Researcher: The target is a Knr4/Smi1-like domain-containing protein from Mycobacteriaceae: MAVIESAARLFELLSAGGDEFTRYLRPGLSTQRMEDLLGRAGLPQPPPDVCEFYGAFNLVPGYQYELDQPSFYGIYWLLSFEDALAEWDYRRSNDYAEPPWQDAFPFLQEDGNVFLVETEADENGNHRVINDFLGDIPTATFSNLATMFDTFTEWLSSGALPAGHGRVPGYYEGDQQHVYEIAARLNPGIPYWEELLSQQRDTI

The starting nanobody, numbered sequentially along its chain, is: QVQLQESGGGLVQPGGSLRLSCAASGTILSLTVIGWYRQAPGKERELVASILLRSLKMYAESVEGRFTISRDNVKNTLYLQMNSLKPEDTAMYYCRDFTSDSWGQGTQVTVSS

Modeller: Every structure and binding outcome here is a computational prediction, not an assay result.

Researcher: With L53P in CDR2 and T99K in CDR3, the nanobody binds about as well as before. True or false?

Modeller: False; it is predicted to bind better, and becomes the parent for further substitutions. Like leucine, Pro53 only grazes target Glu12. Thr99 packs against and hydrogen-bonds to target Glu5, whereas Lys99 just brushes target Met1 and Glu5. Proline may stiffen the loop and lysine may suit the nearby acid, but their effects cannot be separated.

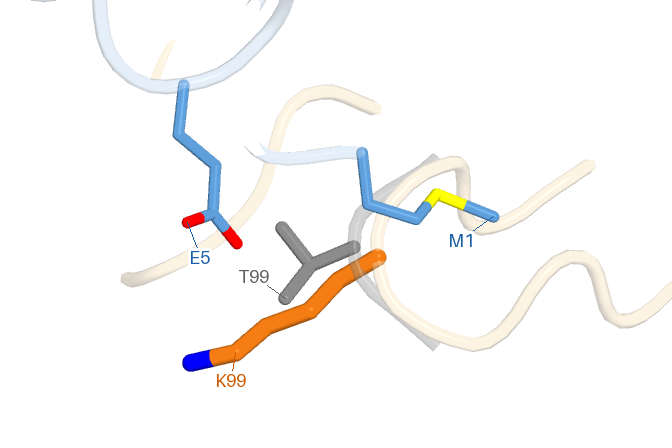
T99K beside target Met1 and Glu5, with the old side chain gray, the new one orange and target residues blue. Throughout, dashed lines are the polar contacts of just the one model drawn; the description keeps to bonds found in a majority of the models.

Researcher: Could L52R and R54F, both in CDR2, give a tighter hold?

Modeller: No, the predicted hold is far looser, so the parent stays. Leu52 rests against target Ala8, Glu12 and Phe57, while Arg54 packs against that glutamate and makes a backbone hydrogen bond to it. The variant cannot be placed reliably. Putting a charge into a largely nonpolar spot and removing one beside an acid could both hurt.

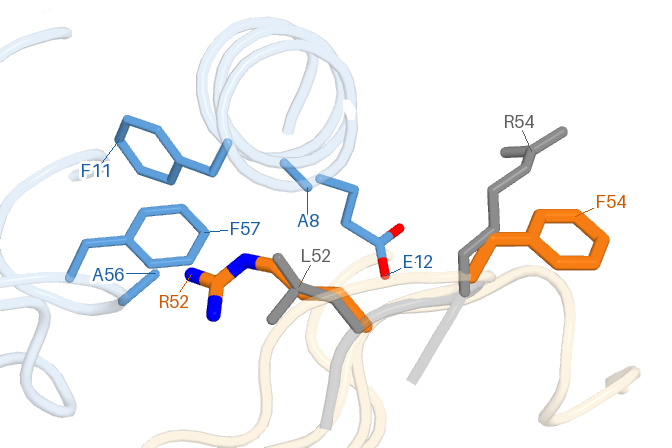
L52R and R54F laid onto the parent's pose, with target Ala8, Phe11, Glu12, Ala56 and Phe57.

Researcher: What happens to binding with P53N alone?

Modeller: Predicted binding drops sharply. Either residue only skims target Glu12. Elsewhere, binder Leu56 loses its packing against that glutamate and binder Asp101 leaves target Met1, although Lys99 gains a salt bridge to target Glu5. I infer that proline shapes the loop for its neighbours.

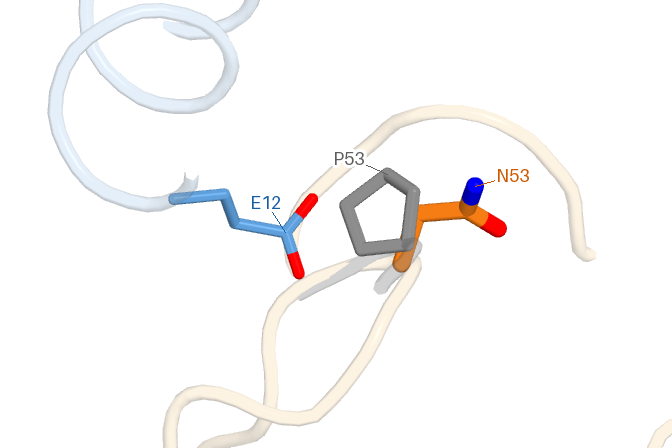
P53N beside target Glu12.

Researcher: Would a design with R54D and, in CDR3, F98N bind less well than the parent?

Modeller: Yes, far less well in the prediction. The parent's Arg54 contacts target Glu12 and its Phe98 lies against target Ala56; the variant has no dependable pose. Aspartate may repel the glutamate, and asparagine gives up a broad nonpolar surface.

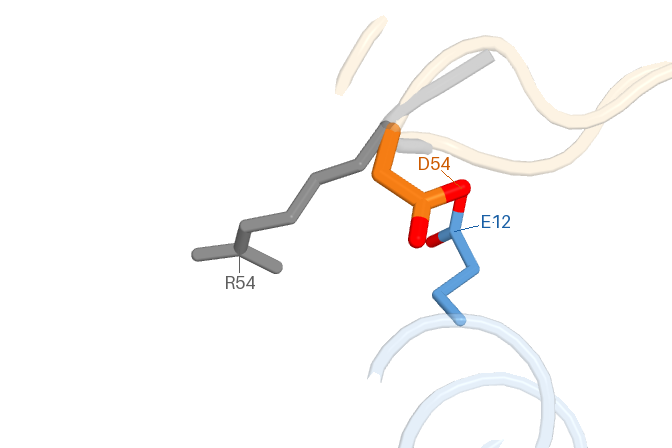
R54D laid onto the parent's pose, beside target Glu12.

Researcher: What do L52I and P53A do to the strength of the complex?

Modeller: They are predicted to weaken it greatly. Ile52 keeps leucine's contacts with target Ala8 and Phe57 but loses target Glu12. Ala53 packs against that glutamate more than proline does, yet binder Leu56 loses both its packing and its backbone hydrogen bond there. Either substitution might shift the loop.

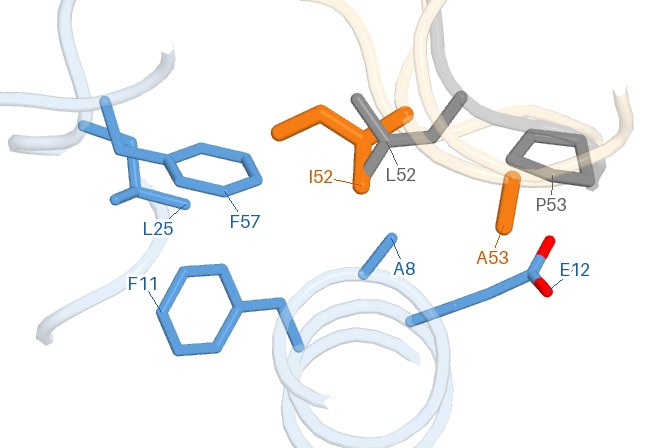
L52I and P53A with target Ala8, Phe11, Glu12, Leu25 and Phe57.

Researcher: How does R54K alter recognition of the target?

Modeller: Predicted recognition improves, and this design becomes the parent. Lysine keeps arginine's positive charge, its packing against target Glu12 and the backbone hydrogen bond. That charge suits an acidic neighbour, but the contacts don't explain lysine's advantage.

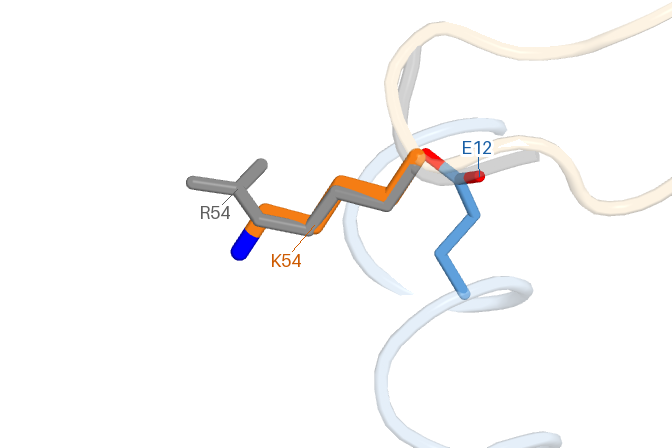
R54K beside target Glu12.

Researcher: With V33G in CDR1 and Y59A in CDR2, binding roughly matches the parent's. True or false?

Modeller: False; it is predicted to be far worse. Val33 sits against target Ile4, while Tyr59 only brushes target Arg26 and Pro27. No convincing pose emerges for the variant. Glycine removes the side chain that meets the isoleucine, though losing the tyrosine ring may also matter.

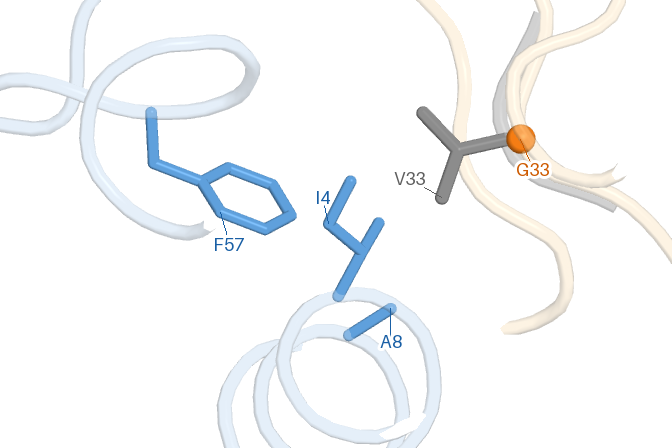
V33G laid onto the parent's pose, with target Ile4, Ala8 and Phe57.

Researcher: Could L52T, with D101E in CDR3, tighten the hold?

Modeller: No, the modelled hold is looser. Thr52 keeps target Ala8 and Glu12, adding a hydrogen bond to the latter, but loses target Phe57. Glu101 lacks aspartate's contact with target Met1. Binder Ser55 and Leu56 also lose their backbone hydrogen bonds to target Glu12, and Leu56 leaves target Ser15. The new bond seems poor compensation.

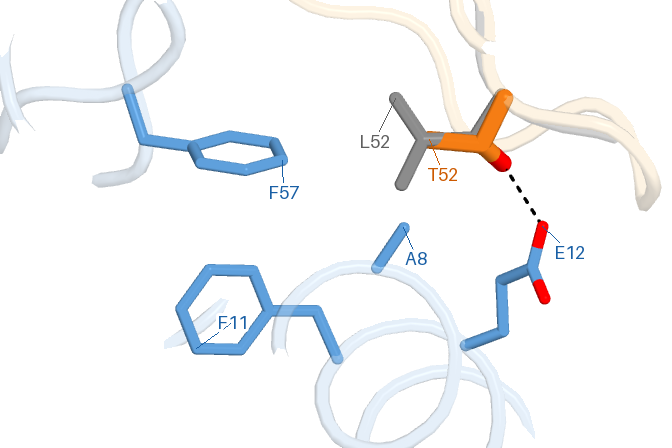
L52T with target Ala8, Phe11, Glu12 and Phe57.

Researcher: Suppose S55G and L56P go into CDR2. What happens to binding?

Modeller: Predicted binding falls steeply. Both original residues make backbone hydrogen bonds to target Glu12, and Leu56 lies along target Phe11, Glu12 and Ser15. The variant's placement is uncertain. Proline lacks both a backbone amide hydrogen and leucine's reach, so it may fit this helix badly.

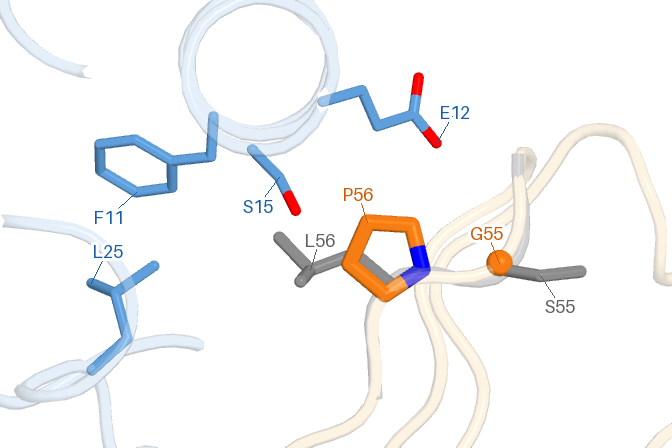
L56P and S55G with target Phe11, Glu12, Ser15 and Leu25.

Researcher: Would V33S with D101S bind less well than the parent?

Modeller: Yes, it is expected to bind much less well. Ser33 gives up valine's packing against target Ile4 and merely grazes target Ala8, while Ser101 loses target Met1. Binder Lys99 gains packing and a salt bridge with target Glu5, apparently too little to offset those losses.

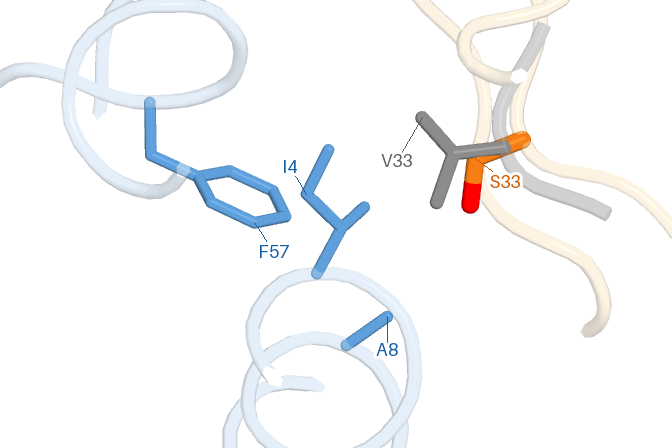
V33S with target Ile4, Ala8 and Phe57.

Researcher: What does P53R do to the strength of the complex?

Modeller: It weakens the modelled complex greatly. Arg53 makes a backbone hydrogen bond to target Glu12, which proline hardly reaches, but binder Leu56 stops packing there, as with asparagine. Loop shape may matter more at this position than a complementary charge.

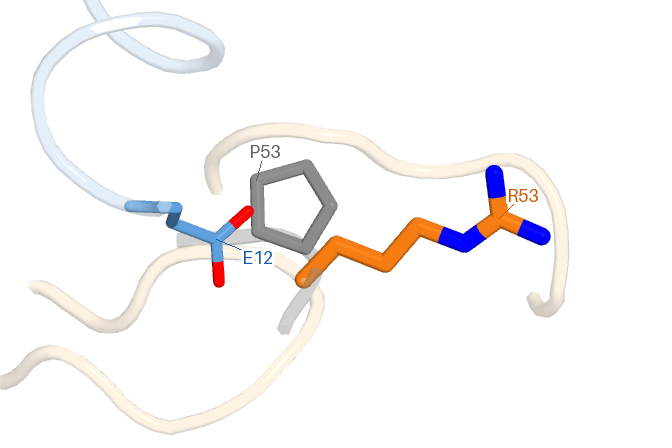
P53R beside target Glu12.

Researcher: How do V33Y and Y59L alter recognition?

Modeller: Predicted recognition worsens. Tyr33 keeps valine's contact with target Ile4, adds target Ala56 and Phe57, and hydrogen-bonds to that alanine's backbone. Leu59, like tyrosine, only skims target Arg26 and Pro27. These contacts don't account for the decline, and either substitution could be responsible.

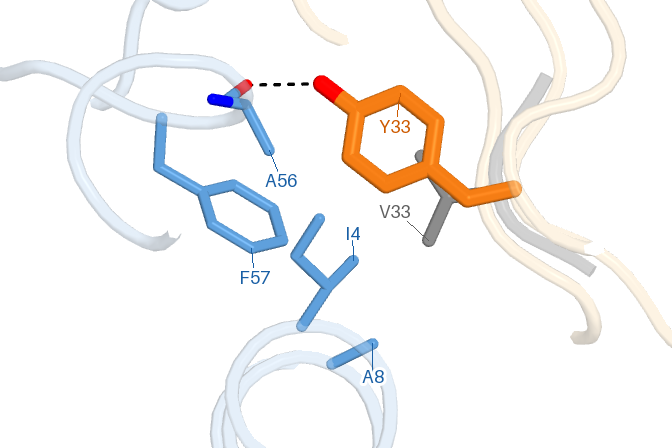
V33Y with target Ile4, Ala8, Ala56 and Phe57.

Researcher: A design with M58N in CDR2, plus F98Y, binds about as well as the parent. True or false?

Modeller: False; its computed binding is far worse. The parent's Met58 nestles against target Leu25, Arg26, Pro27 and Phe57, and its Phe98 meets target Ala56. The variant has no trustworthy pose. Short, polar asparagine probably suits methionine's largely nonpolar patch poorly, although tyrosine's added hydroxyl may contribute.

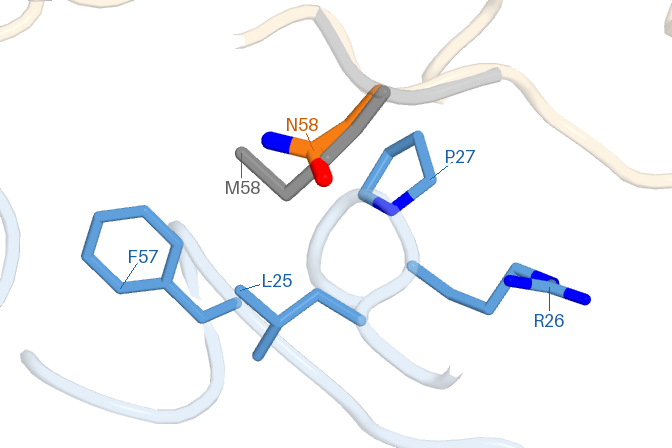
M58N laid onto the parent's pose, with target Leu25, Arg26, Pro27 and Phe57.

Researcher: Could S55G with M58L give a tighter hold?

Modeller: Yes, the predicted hold is tighter, and this becomes the parent. Gly55 keeps serine's backbone hydrogen bond to target Glu12, and Leu58 covers the same target residues as methionine. Leucine may fill that patch with less flexibility, or glycine may ease the turn; the contacts don't decide it. Glycine's acceptance here suggests L56P is the main problem in the earlier pair.

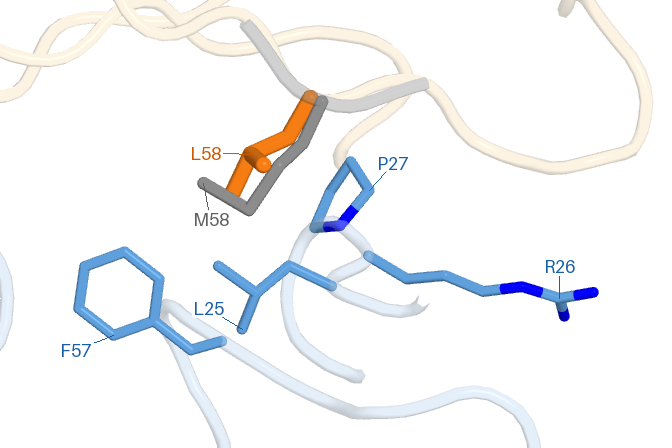
M58L with target Leu25, Arg26, Pro27 and Phe57.

Researcher: If P53V is introduced, what happens to binding?

Modeller: Predicted binding decreases. Pro53 lightly touches target Ala8 and Glu12, whereas Val53 makes a backbone hydrogen bond to the glutamate, and binder framework residue Glu64 gains a salt bridge to target Arg26. Those gains don't explain the drop, which may again reflect losing proline's backbone constraint.

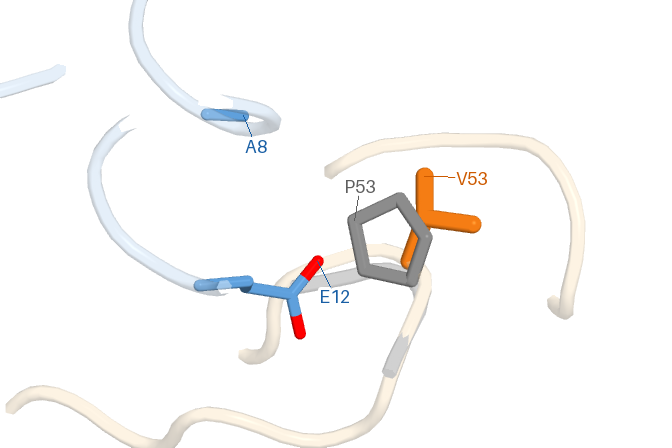
P53V beside target Ala8 and Glu12.

Researcher: Which design is best overall?

Modeller: The one carrying L53P, R54K, S55G, M58L and T99K. It is predicted to bind far better than the start, with a confidently modelled interface: QVQLQESGGGLVQPGGSLRLSCAASGTILSLTVIGWYRQAPGKERELVASILPKGLKLYAESVEGRFTISRDNVKNTLYLQMNSLKPEDTAMYYCRDFKSDSWGQGTQVTVSS

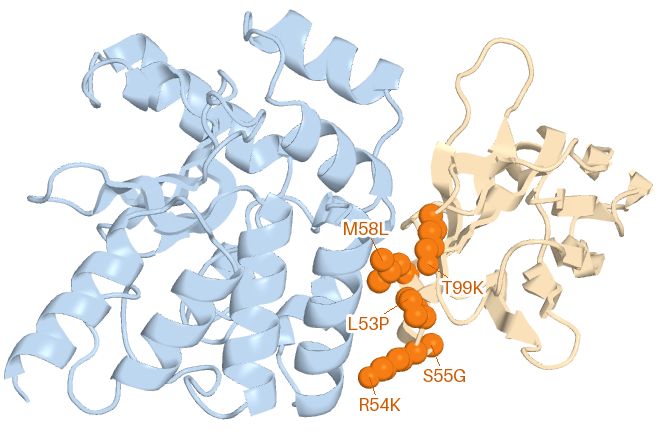
The final complex, with the target pale blue, the binder pale orange and side chains that differ from the start as orange spheres.

Researcher: What does this target want from a binder?

Modeller: The predictions favor a CDR2 that meets target Glu12 through backbone hydrogen bonds from binder positions 54 to 56, with proline at 53 and positively charged lysine at 54. Binder leucines supply the packing: Leu52 against target Ala8 and Phe57, Leu56 against target Phe11 and Ser15, and Leu58 against the target strand from Leu25 to Pro27.

Nonpolar binder Val33 and Phe98 cover target Ile4 and Ala56, while binder Lys99 lies against target Glu5. In the binder's framework, Leu47 and Glu44 touch target Pro27 and Gln32, though no substitution tests them.

The clearest thing to avoid is replacing Pro53, even for an extra polar contact. Paired substitutions also argue, less directly, against polar residues at binder positions 52 and 58, an acid at 54, proline at 56, and glycine or serine at 33.